Student: The target is a GIY-YIG domain-containing protein from Nonlabens: MKTYYVYIMSSKNNRILYVGATGDIVRRTFEHTSKKYKTSFSAKYNVDWLVYYEEIIGTWKDTFTREKQIKKWNRAWKMRLIQEKNEDWLDLSSDWDFSNYKD

The starting nanobody, numbered sequentially along its chain, is: QLQLVESGGGLVQAGGSLRLSCTASGRIGLAGWFRQGPGKEREFVALIAWNRDRTYYADSVKGRFTISRDNAKNTLYLQMNSLKSEDTAVYYCAAKELQYGPEVLPLYWGKGTRVTVSS

In silico complex, binder last:
């Protein structure tokens, strides 16, 4: 049984949100924050704060279904989800070690 | 396991300044300051990521307090300006170890340093 994640990245000012899904939350968060490995959206909007994630125990299909559900929510609903567990909008990856992802 | 030693507390007049220091043993991931006033619960003051450009402040101290770090000395600082009587508290350094994933790791706590702000 593999663990998957649905997550939300934010710009520093919390104005731009990005919803994604991954099997490796640490690597994916690093990719959003690294200029070398940034996605097109991350490069354009600087969504490099991990403000929400939830664990999905199941299949990739279950994970993708949840991601699509959240992605369709308006901003207010995404904010409610984030603030339920992260009222202060902290970067939840602040104490993560990304050194293993260097070339 | 982190060990944390605070210093810099004392008596200061309202409007004055103090700088707290906290030296840690071990690899810090996230560190910060909490405080407990008389008869109150311990409350968040400020946090700083050790290897990232991230700082966080409680609303009650924004603009007056500045958290900083010196990675070479493995030391955390809190510069407290424009002190008010309601800032009177025992100030605790707290930290999480650097981690490699979404594990929940414990906070380690210092023994605290007392700050008293007189009017």
């Amino acid at each position: 049984m593999k663990t998957y994640y649905v997550y939300i990245m934010s710009s520093k000012n919390n104005r731009i949100l990005y919803v994604g899904a991954t099997g490796d939350i640490v690597r994916r968060t690093f990719e959003h924050t690294s200029k070398k490995y940034k996605t097109s959206f991350s490069a354009k909007y600087n969504v490099d704060w991990l403000v929400y994630y939830e664990e999905i125990i199941g299949t990739w299909k279950d994970t993708f279904t949840r991601e699509k559900q959240i992605k369709k929510w308006n901003r207010a609903w995404k904010m409610r989800l984030i603030q339920e567990k992260n009222e202060d909008w902290l970067d939840l990856s602040s104490d993560w070690d990304f050194s293993n992802y260097k070339d | 396991q982190l060990q944390l030693v605070e210093s810099g507390g004392g008596l200061v007049q309202a409007g004055g300044s103090l700088r707290l220091s906290c030296t840690a043993s071990g690899r810090i991931g996230l560190a910060g300051w909490f405080r407990q006033g008389p008869g109150k619960e311990r409350e968040f003051v400020a946090l700083i990521a050790w290897n990232r450009d991230r700082t966080y402040y409680a609303d009650s101290v924004k603009g007056r307090f500045t958290i900083s770090r010196d990675n070479a000395k493995n030391t955390l600082y809190l510069q407290m300006n424009s002190l008010k009587s309601e800032d009177t508290a025992v100030y605790y350094c707290a930290a999480k170890e650097l981690q490699y994933g979404p594990e929940v790791l414990p906070l380690y706590w210092g023994k605290g340093t007392r700050v008293t702000v007189s009017s």

Tutor: All structures and outcomes here come from computational prediction, not from measurement.

Student: What happens when the binder's glutamine 99 goes to serine?

Tutor: The mutation is predicted to stabilize the complex, so it is kept. Gln99, in the binder's CDR3 loop, forms backbone-to-backbone hydrogen bonds with target Asp95 and Asp97 and rests against Asp95 and Trp96. Serine does all the same things, so the contacts don't explain the gain, though a shorter side chain may fit more easily.

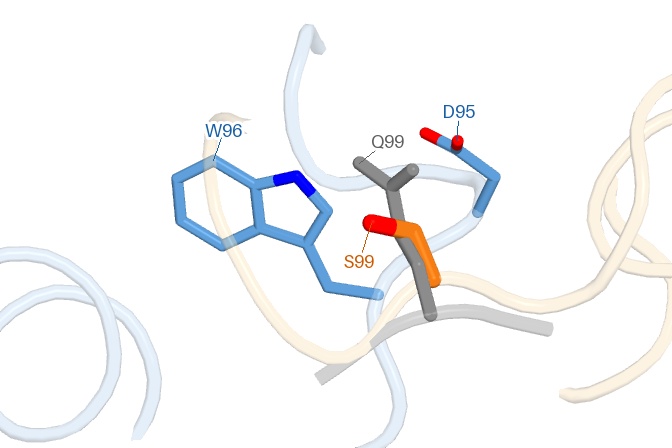
Glutamine 99 (gray) to serine (orange), with target Asp95 and Trp96 in blue. Here and below, any dashes link polar atoms that lie close in one sampled model; only those that persist from model to model count as bonds in the text.

Student: With Ser99 in place, what about glycine 29 to lysine?

Tutor: That is a much poorer predicted binder, and glycine stays. Gly29, in CDR1, only grazes target Ser94 and Asp95, and with lysine the binder cannot be placed reliably. A positive charge near an aspartate looks attractive, but the loop may need glycine's small size or backbone freedom.

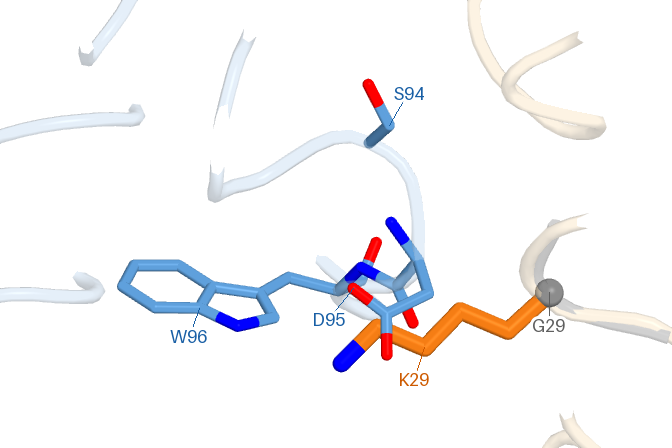
Glycine 29 to lysine, overlaid on the earlier pose, with target Ser94, Asp95 and Trp96.

Student: And proline 102 to serine?

Tutor: Predicted affinity is far lower, so proline remains. Binder Pro102 nestles against target Tyr5, Ile25, Tyr53 and Trp96, a hydrophobic patch drawn from strands, a helix and a loop. The serine design has no dependable bound arrangement. A small polar residue probably replaces neither the ring's nonpolar surface nor its rigidity.

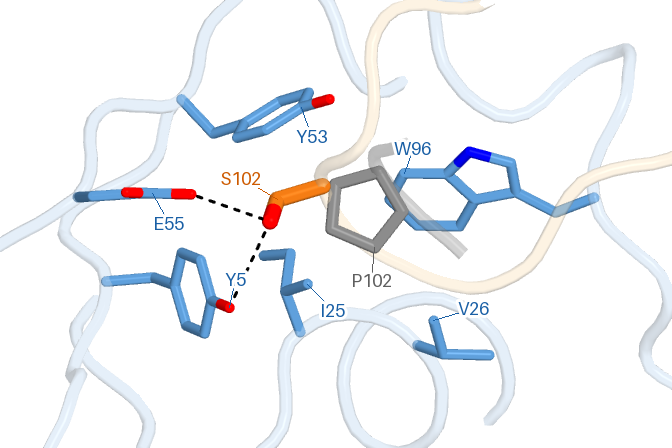
Proline 102 to serine, with target Tyr5, Ile25, Tyr53 and Trp96.

Student: How does lysine 96 to methionine fare?

Tutor: It is far inferior by the score and is dropped. Binder Lys96 makes only glancing contact with target Asp95, yet with methionine the binder's position becomes uncertain. Methionine is similar in length but neutral, which suggests that positive charge matters beside this acidic target loop.

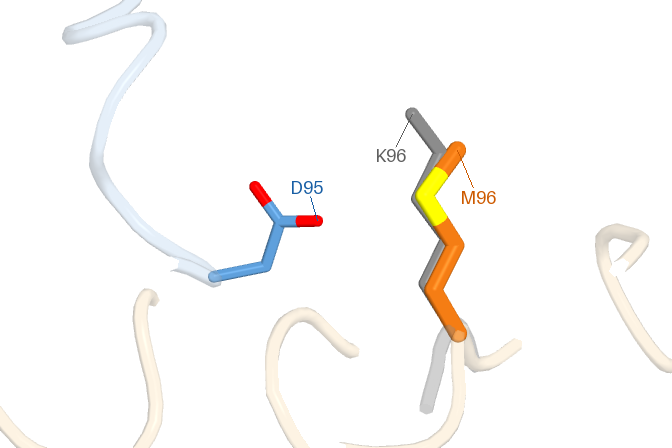
Lysine 96 to methionine, overlaid on the earlier pose, with target Asp95.

Student: What does tyrosine 56 to arginine do?

Tutor: It is predicted to destabilize the complex greatly, so tyrosine stays. Binder Tyr56, near the end of CDR2, lies against target Trp49 and Leu90 and hydrogen-bonds to Ser94 and the backbone of Asp91. No trustworthy complex emerges with arginine. Its flexible, charged chain presumably cannot stand in for a flat ring tipped with a hydroxyl.

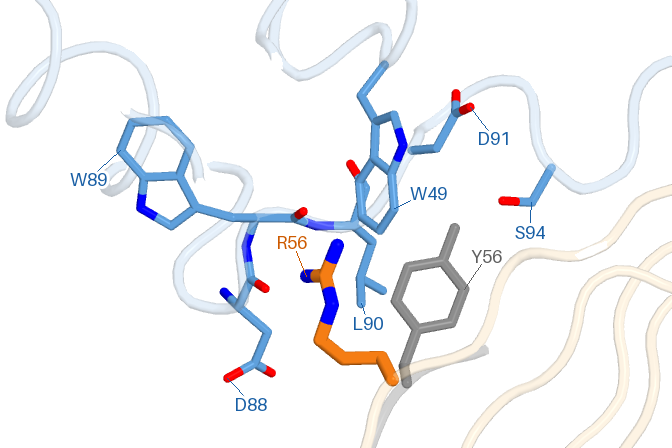
Tyrosine 56 to arginine, overlaid on the earlier pose, with target Trp49, Leu90, Asp91 and Ser94.

Student: What about serine 99 to glycine?

Tutor: Predicted affinity is essentially unchanged, and the best design so far keeps serine. Glycine gives up the packing against target Asp95 and Trp96 but preserves the backbone hydrogen bonds to Asp95 and Asp97. The main chain therefore seems to do much of the work here.

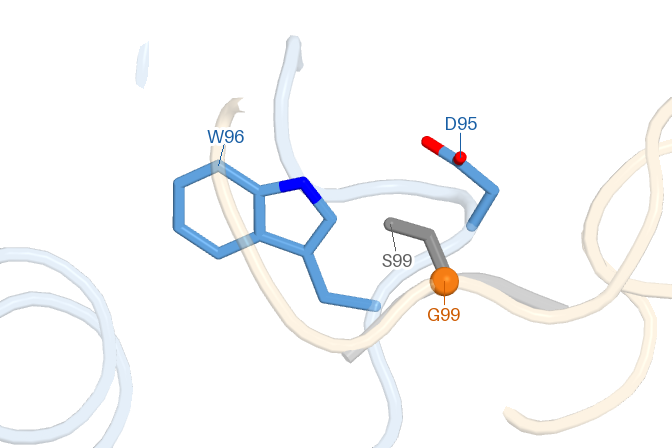
Serine 99 to glycine, with target Asp95 and Trp96.

Student: And arginine 52 to asparagine?

Tutor: This gives a far poorer predicted binder and is set aside. Arg52, in the binder's CDR2, forms a salt bridge with target Asp91, hydrogen-bonds to the side chain and backbone of Ser93, and leans on Phe98. With asparagine, the binding geometry is unresolved. Being short and neutral, it likely lacks the reach and charge for that network.

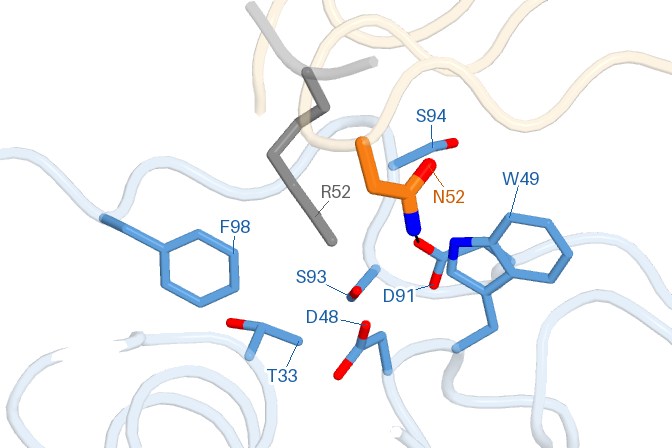
Arginine 52 to asparagine, with target Asp91, Ser93, Phe98 and their neighbours.

Student: How about leucine 30 to asparagine?

Tutor: By the score it is much inferior, so leucine is retained. Binder Leu30 only brushes target Ser94 and Asp95, and the asparagine design cannot be positioned with confidence. Such light contact doesn't explain the loss, although leucine may help support the binder's own loops.

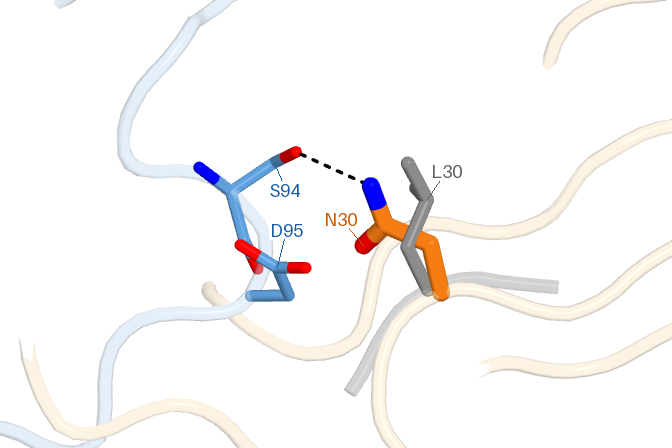
Leucine 30 to asparagine, with target Ser94 and Asp95.

Student: What comes of serine 99 to tyrosine?

Tutor: The mutation is predicted to destabilize the complex severely, and serine stays. Ser99 sits against target Asp95 and Trp96 with its backbone paired to that loop, whereas tyrosine yields no reliable placement. A bulky ring may keep the two backbones from meeting.

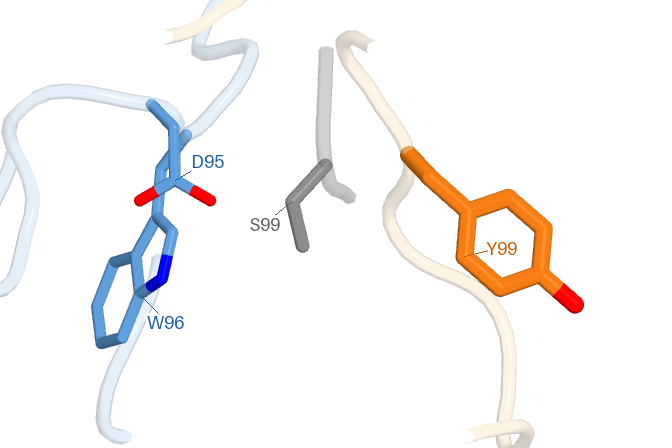
Serine 99 to tyrosine, overlaid on the earlier pose, with target Asp95 and Trp96.

Student: And tyrosine 100 to asparagine?

Tutor: That is a better predicted binder, so the best design so far now carries Ser99 and Asn100. Binder Tyr100 rests against target Asp97, while asparagine leaves that contact and just skims target Val26. No substantial new contact accounts for the gain. Perhaps a large aromatic ring is an awkward neighbour for a carboxylate that prefers water.

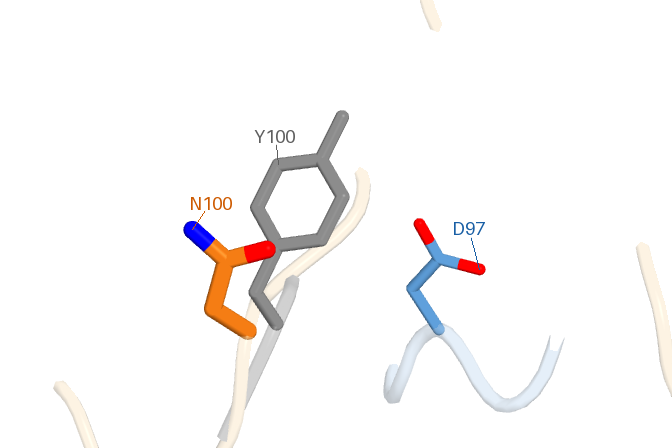
Tyrosine 100 to asparagine, with target Asp97.

Student: With Asn100 next door, what does serine 99 to tyrosine do?

Tutor: Predicted affinity is again far lower, and the mutation is discarded. Serine still holds its backbone bonds to target Asp95 and Asp97, while tyrosine again leaves the complex poorly defined. Since this happens with either neighbour, the trouble probably lies with the ring at position 99 itself.

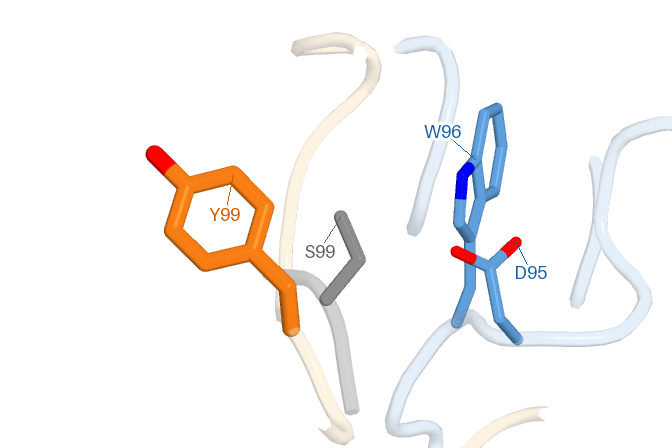
Serine 99 to tyrosine, beside target Asp95 and Trp96.

Student: What about proline 102 to methionine?

Tutor: The design is far inferior by the score, so proline stays. Methionine meets the same target residues as proline, namely Tyr5, Ile25, Tyr53 and Trp96, so the contacts alone give no reason. With both polar serine and nonpolar methionine faring badly, proline's compact shape or its restraint on the backbone seems to be what matters.

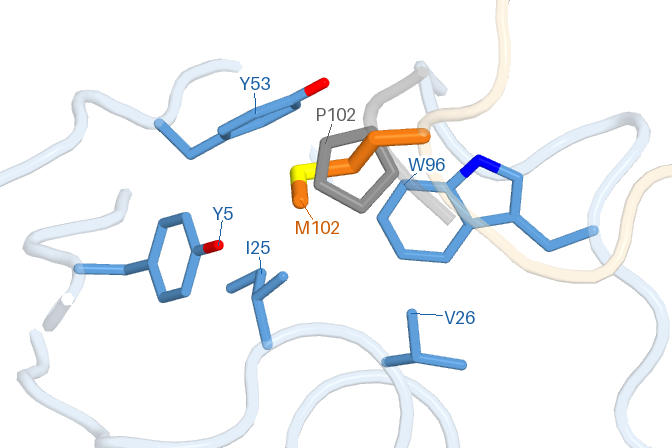
Proline 102 to methionine, with target Tyr5, Ile25, Val26, Tyr53 and Trp96.

Student: How does serine 99 to asparagine fare?

Tutor: Predicted affinity is higher, and Asn99 joins Asn100 in the best design so far. Asparagine keeps serine's backbone bonds and packing and adds a hydrogen bond to target Asp95. Its amide may be just long enough to reach the carboxylate without crowding the loop.

Other contacts shift too. Binder Leu30 and Lys96 now press against target Asp95, and binder Leu47 against target Leu90. Meanwhile, binder Arg27 loses its salt bridge to target Asp97, Gly101 its backbone hydrogen bond to target Trp96, and Pro102 its packing with target Tyr53. The gain may reflect this whole resettling as well as the new bond.

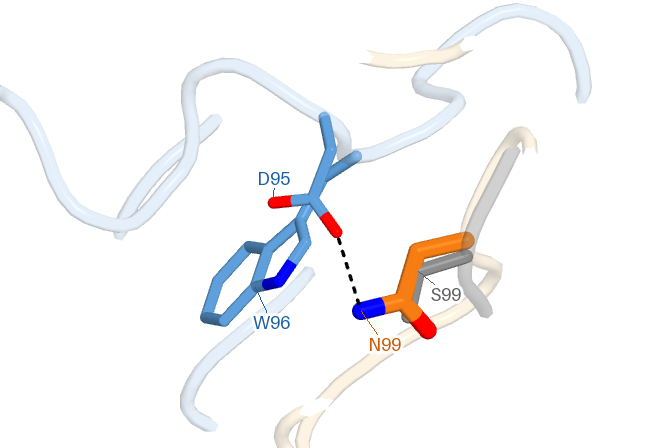
Serine 99 to asparagine, with target Asp95 and Trp96.

Student: And tyrosine 56 to glutamate?

Tutor: It makes a much poorer predicted binder and is not kept. Glutamate still touches target Trp49 but loses tyrosine's contact with Leu90 and its hydrogen bonds to Asp91 and Ser94. A new contact between binder Leu30 and target Ser94 does not compensate. Negative charge near target Asp91 may hurt, but arginine also does badly here, so losing the ring and hydroxyl is the likelier shared cause.

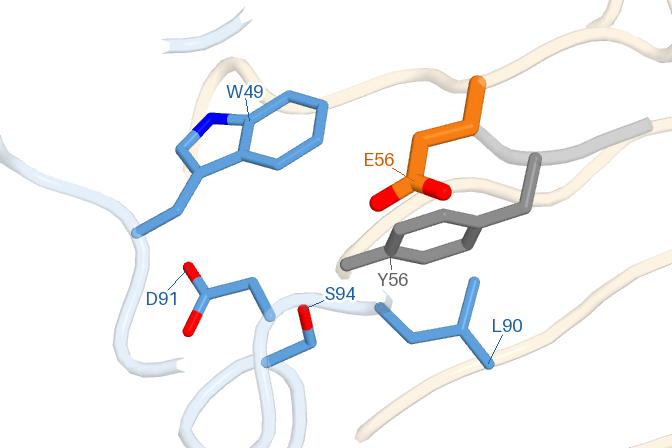
Tyrosine 56 to glutamate, with target Trp49, Leu90, Asp91 and Ser94.

Student: What happens with glycine 29 to arginine?

Tutor: This is predicted to destabilize the complex strongly, so glycine remains. Gly29 lies at the fringe of target Ser94 and Asp95, and arginine leaves the binder without a credible placement. As with lysine, a long, positive side chain appears not to suit this loop position.

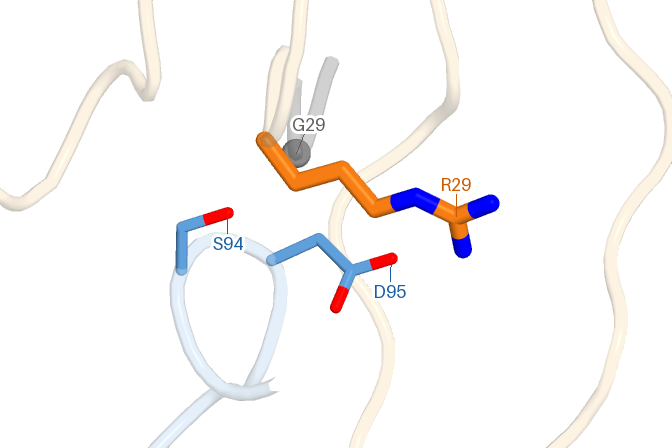
Glycine 29 to arginine, with target Ser94 and Asp95.

Student: And glycine 101 to methionine?

Tutor: Predicted affinity is much lower, and glycine is retained. Binder Gly101 lightly contacts target Val26 and Trp96, whereas methionine grazes only Trp96. Elsewhere, binder Leu47 parts from target Leu90, while target Asp95 loses its packing with binder Lys96 and the extra hydrogen bond from Asn99. The added side chain may reshape CDR3 and nudge the binder out of position.

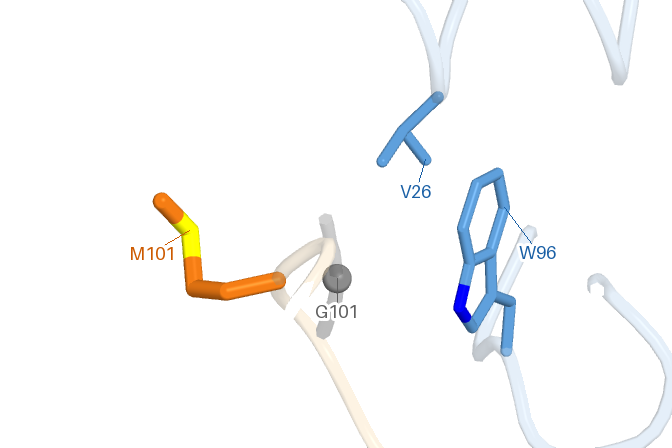
Glycine 101 to methionine, with target Val26 and Trp96.

Student: Which design is best overall?

Tutor: The one that differs from the start by glutamine 99 to asparagine and tyrosine 100 to asparagine. It is a far better predicted binder than the start, with moderate confidence in its modelled interface. Its sequence is: QLQLVESGGGLVQAGGSLRLSCTASGRIGLAGWFRQGPGKEREFVALIAWNRDRTYYADSVKGRFTISRDNAKNTLYLQMNSLKSEDTAVYYCAAKELNNGPEVLPLYWGKGTRVTVSS

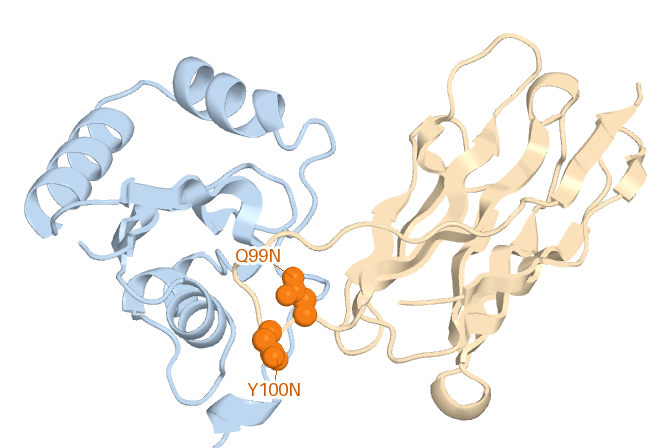
The final complex, with the target pale blue, the binder pale orange, and binder Asn99 and Asn100 as orange spheres.

Student: So what does this target want from a binder?

Tutor: The predictions favor a binder that grips the target's acidic loop from Leu90 to Phe98. In CDR2, that means arginine at 52 to pair with target Asp91, and tyrosine at 56 to cover target Trp49 and Leu90 while hydrogen-bonding to the loop. Binder Arg54 also bridges to Asp91, though no mutation tests it.

In CDR3, they favor backbone pairing at 99 with a modest side chain, best of all asparagine, which also bonds to target Asp95. They prefer asparagine to tyrosine at 100, lysine to methionine at 96, and proline at 102 against the hydrophobic patch.

They disfavor long side chains in place of binder Gly29 or Gly101, a bulky ring at 99, charged replacements for Tyr56, asparagine in place of Leu30, and neutral replacements for Arg52 or Lys96. Even beside an acidic loop, added positive charge is no guarantee of higher predicted affinity.